The target was an Arm DNA-binding domain-containing protein from an unclassified Chryseobacterium, possibly a single domain of it.

Target sequence: MEINKLNILFVISKSRINKVGLAPLFCRITYQDERKQFAIGLFINPSHWQNTKQKAHPPNEHNKFINSQLSLIKNEINQAFLFLQLQKTDFDTEKIYKQYKGETQNEDKDINGCIQLP

Starting nanobody, numbered sequentially along the chain: QVQLVESGGGSAQPGGSLRLSCAVSGSGFIVYEAGWFRQAPGKQRELVARIQLANGATNYADSVKGRFTISRDNGWNTVYLQSNSLKPEDSAVYYCNVGTVGFLTLEPSTYWGQGTQVTVSS

In silico complex, binder last:
């Protein structure tokens, strides 16, 4: 394992299949031999997940949506990682996760407290 | 909006076969479950066959086991009931029933077709 490389892996949990038969997707980041895994709020037909290819198949409407969302999440995590590298300070997987969440989950709350509600 | 269109009903002789189809149209949802129900005059609507997204599991009424087969295409755009060795007691209106969830909300919804008549001569 390359210690200074960020590895991003998506995983399903077949033990957590919901009542309609869909499995939750998680994201696992690995950096410097430390791992952080978190839910990404996506659910997939477990028979459609190609773990080796890291994508959903066949390319039906739902699976195309899933693959688009996974690509977006991967890009957002890489941007968080790049930002932390440019700070020239030490960081771990927890800091990568928090940076990613800060960049994507604060749209309903900003620094001055303005919240857009539905 | 989900729409269901049944077809394939009609008349058959005892021992004959019919293939019922249920076309599912619309976007933004996953079909997680589909089934066929039937209702004869003066009787309650009863489950005939059901197929689930999870594990591909199927369930059949005892009265049709070994004679009827539920299936679907790869995209869940059409659900089928292959009805073999038909008997007069199989005569009923057959209804397609489909369970859906949205891509993000996973809120379940249920839809019924208008029904297709199956009549088996006595």
């Amino acid at each position: 394992m390359e210690i200074n490389k960020l590895n991003i892996l998506f995983v399903i949990s077949k033990s957590r299949i919901n009542k309609v038969g869909l499995a939750p997707l998680f994201c696992r980041i690995t950096y410097q031999d430390e791992r952080k895994q978190f839910a990404i709020g996506l659910f997939i037909n477990p028979s459609h997940w190609q773990n080796t290819k890291q994508k959903a198949h066949p390319p039906n409407e739902h699976n195309k949506f899933i693959n688009s969302q996974l690509s977006l999440i991967k890009n957002e995590i890489n941007q968080a990682f790049l930002f932390l590298q440019l700070q020239k300070t030490d960081f771990d997987t927890e800091k990568i996760y928090k940076q990613y969440k800060g960049e994507t989950q604060n749209e309903d709350k900003d620094i001055n407290g303005c919240i857009q509600l539905p | 909006q989900v729409q269901l269109v049944e077809s394939g009903g009609g008349s058959a002789q005892p021992g004959g076969s019919l293939r019922l189809s249920c076309a599912v149209s619309g976007s933004g949802f996953i079909v997680y479950e589909a089934g066929w129900f039937r209702q004869a005059p003066g009787k309650q609507r009863e489950l005939v066959a059901r197929i689930q997204l999870a594990n591909g599991a199927t369930n059949y009424a005892d009265s049709v086991k070994g004679r009827f087969t539920i299936s679907r295409d790869n995209g869940w755009n059409t659900v089928y009931l292959q009805s073999n060795s038909l008997k007069p007691e199989d005569s009923a209106v057959y209804y397609c029933n489909v369970g859906t969830v949205g891509f993000l909300t996973l809120e379940p919804s249920t839809y019924w077709g208008q029904g297709t008549q199956v009549t088996v001569s006595s």

All structures and effects on binding described here came from computation, and none was measured.

Round 1 introduced F103→R into CDR3 of the starting nanobody, the first template, and predicted affinity decreased sharply. The phenylalanine had packed against E61, H62 and F65 on a target helix. Arginine can pair with glutamate, but it lacks a rigid aromatic face, and this variant could not be placed reliably on the target.

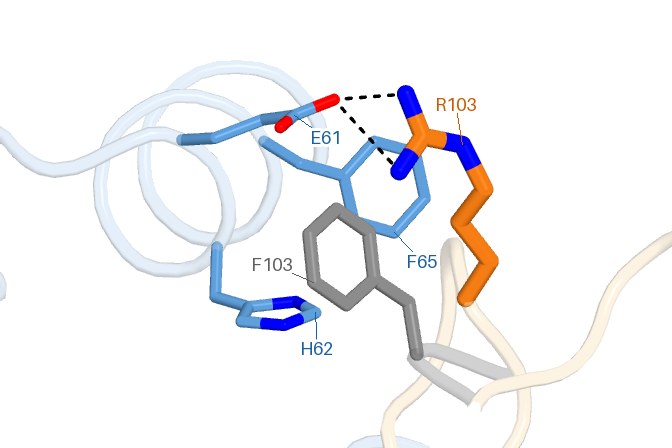
F103→R beside target E61, H62 and F65, with the old side chain gray, the new one orange and target residues blue. Here and below, any dashes link polar atoms that lie close in one sampled model; the description keeps to bonds found in a majority of the models.

In round 2, L106→V increased predicted affinity. Both leucine and valine at this CDR3 position packed against F43 on a target strand. The shorter side chain thus preserved a hydrophobic contact, although the contacts did not explain the gain. This variant became the template.

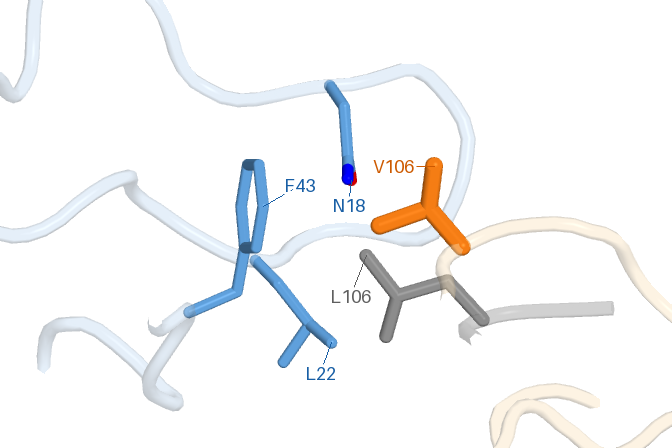
L106→V with target N18, L22 and F43.

Round 3 combined T100→V + V106→L, and predicted affinity increased again. The restored leucine still lay against target F43, while CDR3 residue 100 made no lasting target contact as either threonine or valine. Because the result differed from the starting nanobody only by T100→V, its advantage over the start belonged to that change. Replacing a hydroxyl with a methyl group may have altered how the loop was supported. Both changes were carried forward.

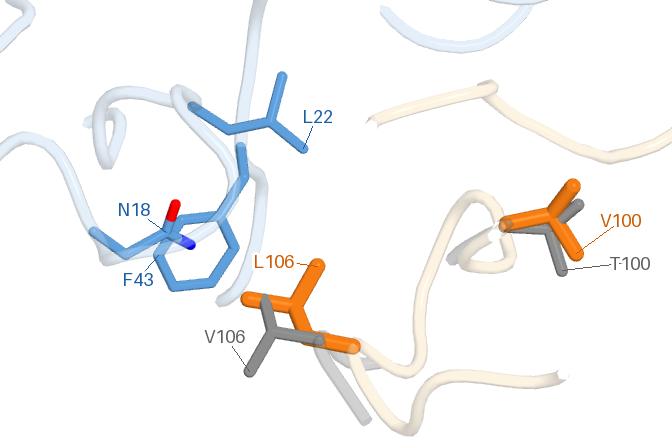
T100→V + V106→L, shown with target N18, L22 and F43.

With Q52→R + S109→Y in round 4, predicted affinity decreased. Neither position, in CDR2 and CDR3 respectively, engaged the target consistently before or after. The added charge and bulk found no partner there, and the contacts could not assign the loss to either change.

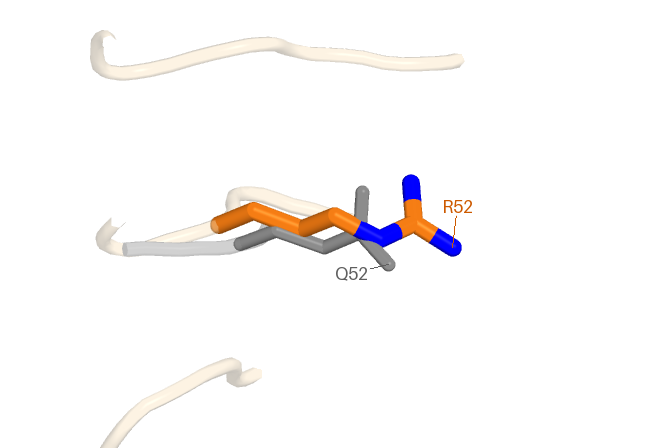
Q52→R, with no target residue near enough to be drawn.

Round 5 made the change I30→S in CDR1, which brought a large decrease in predicted affinity. Isoleucine had rested against target H62, and with serine no dependable binding mode emerged. A small polar side chain probably could not replace that nonpolar surface.

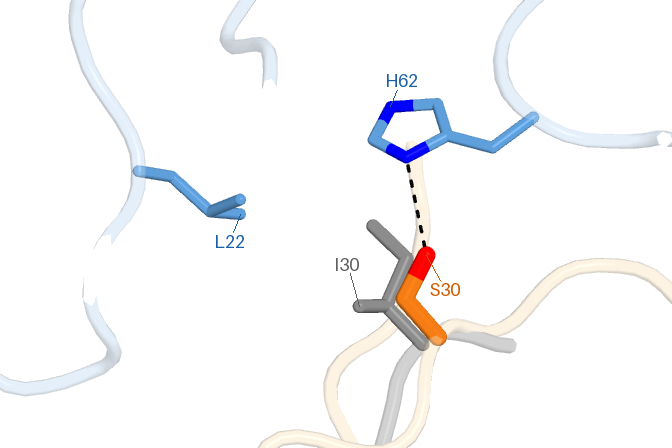
I30→S with target L22 and H62.

In round 6, F103→R was applied to the template carrying V100, and predicted affinity increased. The arginine formed a salt bridge with target E61 while still packing against H62 and F65, a role suited to its charged tip and long aliphatic stem. Contacts also appeared elsewhere, between binder S27 and target E61, binder I30 and target L22, and binder L53 and target G21. The unsuccessful variant of round 1 differed only in having T100, so the benefit of arginine depended on residue 100, perhaps through the conformation of CDR3. This design became the template.

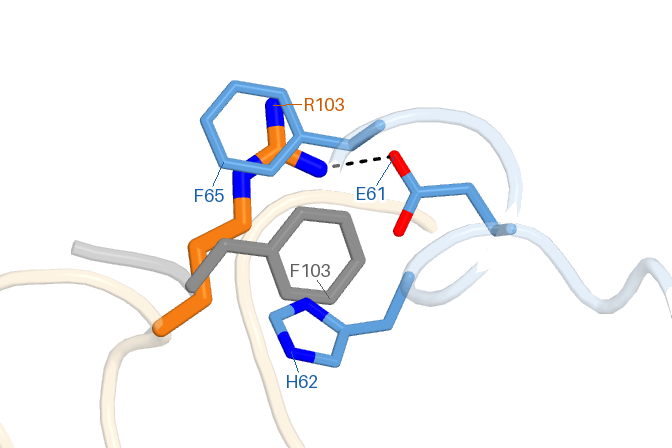
F103→R with target E61, H62 and F65.

Round 7 applied L106→V to this template, and predicted affinity decreased steeply. Leucine had packed against target F43, whereas valine lost that contact and only grazed target N18. Valine had reached F43 in round 2, so the arrangement with V100 and R103 apparently needed the longer side chain.

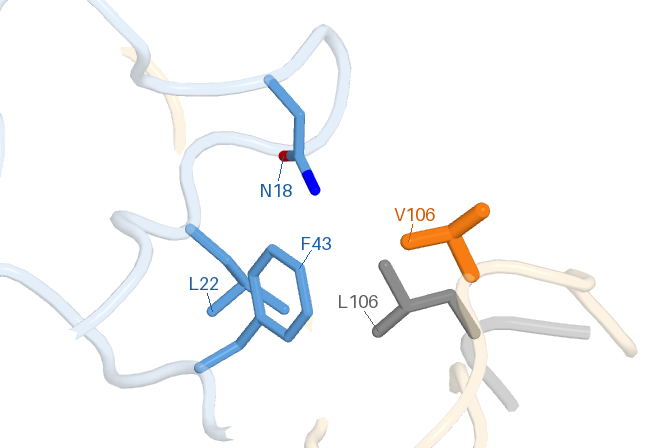
L106→V beside target N18, L22 and F43.

In round 8, L53→Y in CDR2 caused a large decrease in predicted affinity. Leucine had fitted against the target loop residues G21 and N45, but tyrosine kept only a faint contact with N45. A new contact between binder V101 and target V20 did not compensate. The rigid ring was probably too large for the space.

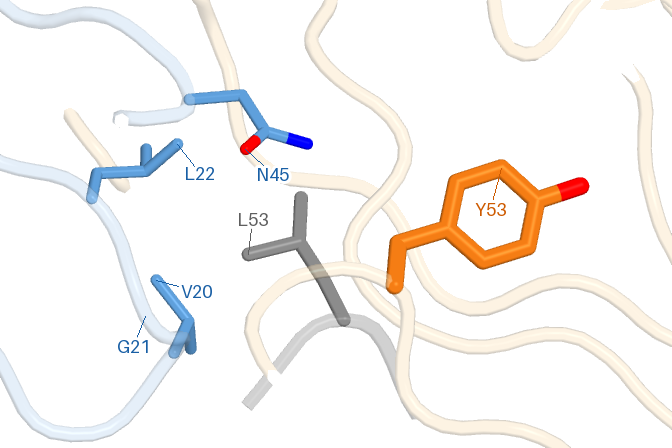
L53→Y with target V20, G21, L22 and N45.

Round 9 introduced L104→V, and predicted affinity decreased. This CDR3 leucine had packed against target F65, while valine held no stable contact with the target. Being one carbon shorter, it seemingly fell short of the aromatic ring.

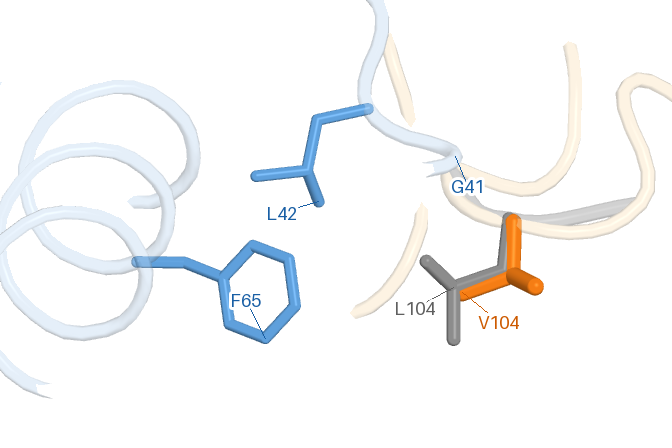
L104→V with target G41, L42 and F65.

After L53→K in round 10, predicted affinity decreased markedly. The complex could no longer be modelled with confidence, leaving no evidence that lysine took over the packing on target G21 and N45. Together with the tyrosine result, this suggested a site suited to a compact, nonpolar side chain.

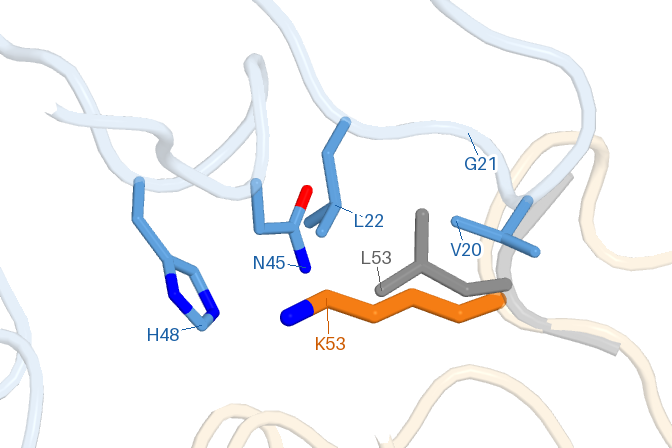
L53→K laid onto the template's pose, with target V20, G21, L22, N45 and H48.

Round 11 placed A54→L in CDR2, and the decrease in predicted affinity was large. Alanine had lightly brushed target K19, V20 and G21, whereas leucine packed against G21 alone. A firmer local contact therefore did not ensure a better interface, possibly because the extra bulk displaced the nanobody from this target loop.

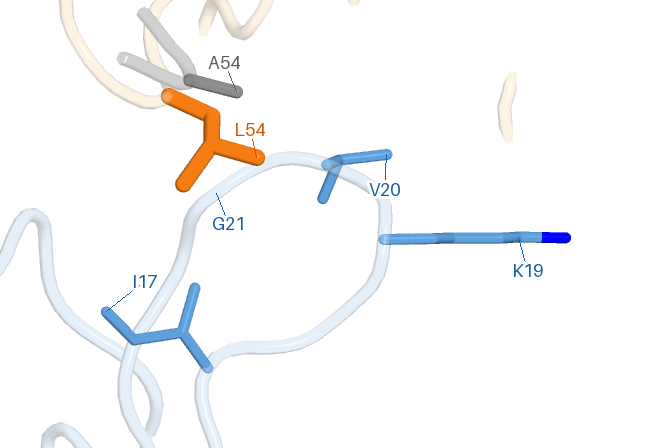
A54→L with target I17, K19, V20 and G21.

In round 12, I30→L decreased predicted affinity substantially. Isoleucine had contacted both L22 and H62 of the target, and the leucine variant had no reliable placement. Since the two residues are hydrophobic isomers, the failure of leucine as well as serine implied that shape mattered here, perhaps the branch close to the backbone.

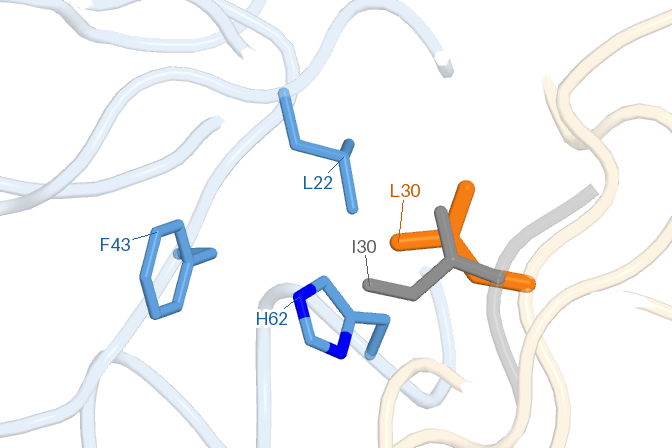
I30→L with target L22, F43 and H62.

Round 13 paired G26→P + L104→F, and predicted affinity decreased sharply. In the template, G26 of CDR1 had just reached target E61, and L104 had packed against target F65. The variant's binding mode was uncertain. Proline could have constrained CDR1, or phenylalanine could have crowded F65, but their effects could not be separated.

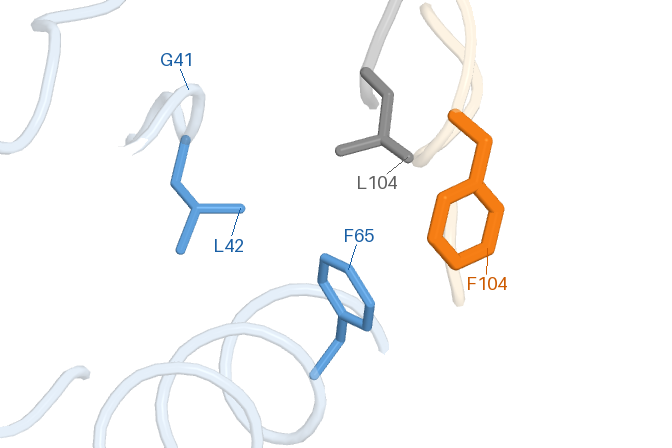
L104→F laid onto the template's pose, with target G41, L42 and F65.

In round 14, V101→T in CDR3 led to a steep decrease in predicted affinity. The valine had made only marginal contact with target L22, yet the threonine variant yielded no trustworthy complex. So light a contact hardly explained the loss, though a hydroxyl may have been unfavorable in nonpolar surroundings.

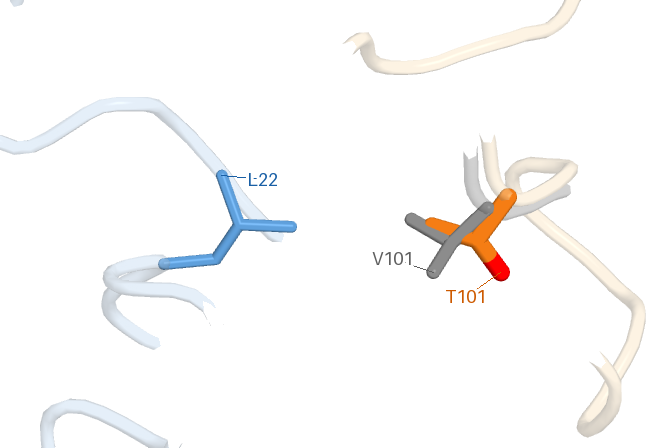
V101→T laid onto the template's pose, with target L22.

Round 15 combined R103→F + L106→G, and predicted affinity decreased greatly. The changes removed the arginine that paired with target E61 and the leucine that covered target F43, and no convincing binding mode remained. R103→F alone would have restored the round 3 design, which did dock, so the loss of a defined complex pointed to glycine. It offered no side chain to F43 and may also have loosened CDR3.

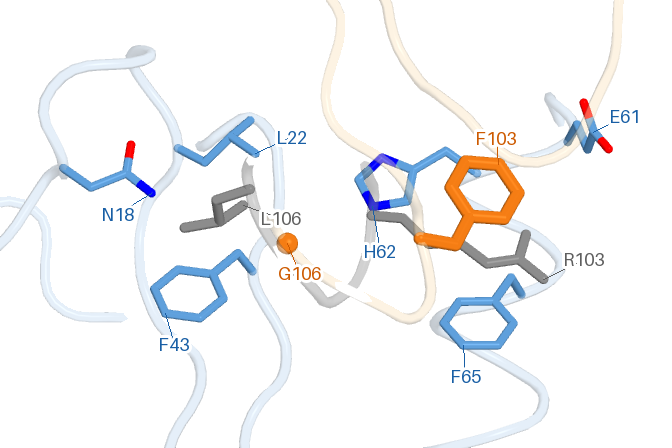
R103→F + L106→G with target N18, L22, F43, E61, H62 and F65.

With F29→Y + L106→V in round 16, predicted affinity showed a large decrease. F29 in CDR1 had skimmed target E61 and H62, L106 had packed against target F43, and the variant could not be positioned with confidence. L106→V had already been costly alone in round 7, so the added hydroxyl evidently provided no rescue.

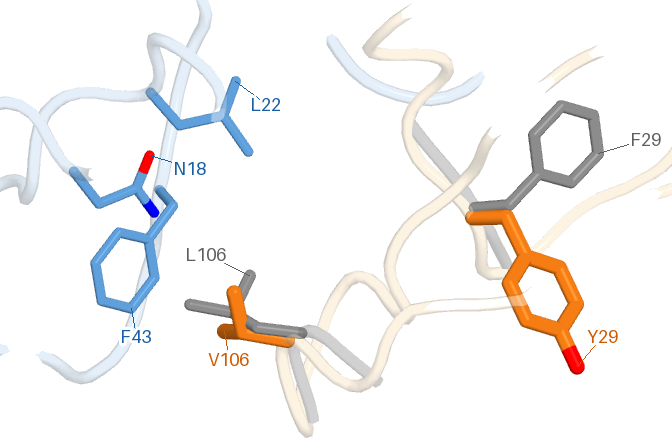
F29→Y + L106→V with target N18, L22 and F43.

Round 17 introduced I30→P + L53→F, and predicted affinity decreased strongly. I30 had packed against target L22 and H62, and L53 against target G21 and N45, but the variant gave no dependable complex. Both positions had been sensitive to single changes, and either the constrained proline or the bulky ring could have been responsible.

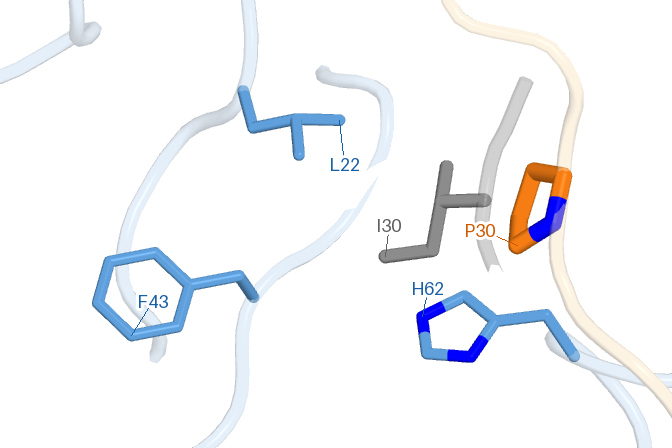
I30→P laid onto the template's pose, with target L22, F43 and H62.

The best design overall was that of round 6, which differed from the start by T100→V + F103→R. Its predicted affinity was far higher than that of the starting nanobody, and its interface was modelled with confidence.

Final sequence: QVQLVESGGGSAQPGGSLRLSCAVSGSGFIVYEAGWFRQAPGKQRELVARIQLANGATNYADSVKGRFTISRDNGWNTVYLQSNSLKPEDSAVYYCNVGVVGRLTLEPSTYWGQGTQVTVSS

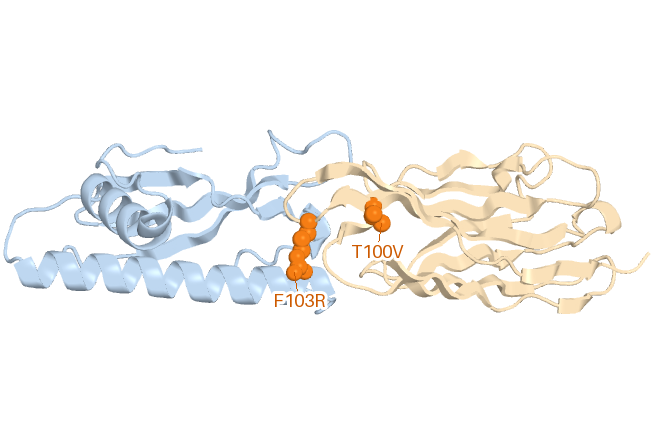
The whole final complex, with the target pale blue, the binder pale orange and the side chains that differ from the start as orange spheres.

For this target, the predictions favored a largely nonpolar interface with a well-placed salt bridge. In CDR3, arginine at 103 paired with target E61 and packed against H62 and F65, but it helped only alongside valine at 100. Leucines at 104 and 106 supplied the reach to target F65 and F43. Isoleucine was preferred at binder position 30, against target L22 and H62, and leucine at 53, against target G21 and N45. Further contacts, never varied, joined binder S27 to target E61 and binder Y32 to target V20. The framework also took part, with backbone hydrogen bonds from N74 to target H48 and from G75 to target N60, and packing of N74 against target P58.

On this final interface, the predictions argued against shortening the leucines at 104 and 106, placing an aromatic or charged residue at 53, enlarging A54, making V101 polar, or replacing I30 even with its isomer. They also favored judging each change in its current template, since both F103→R and L106→V reversed their effects when nearby residues changed.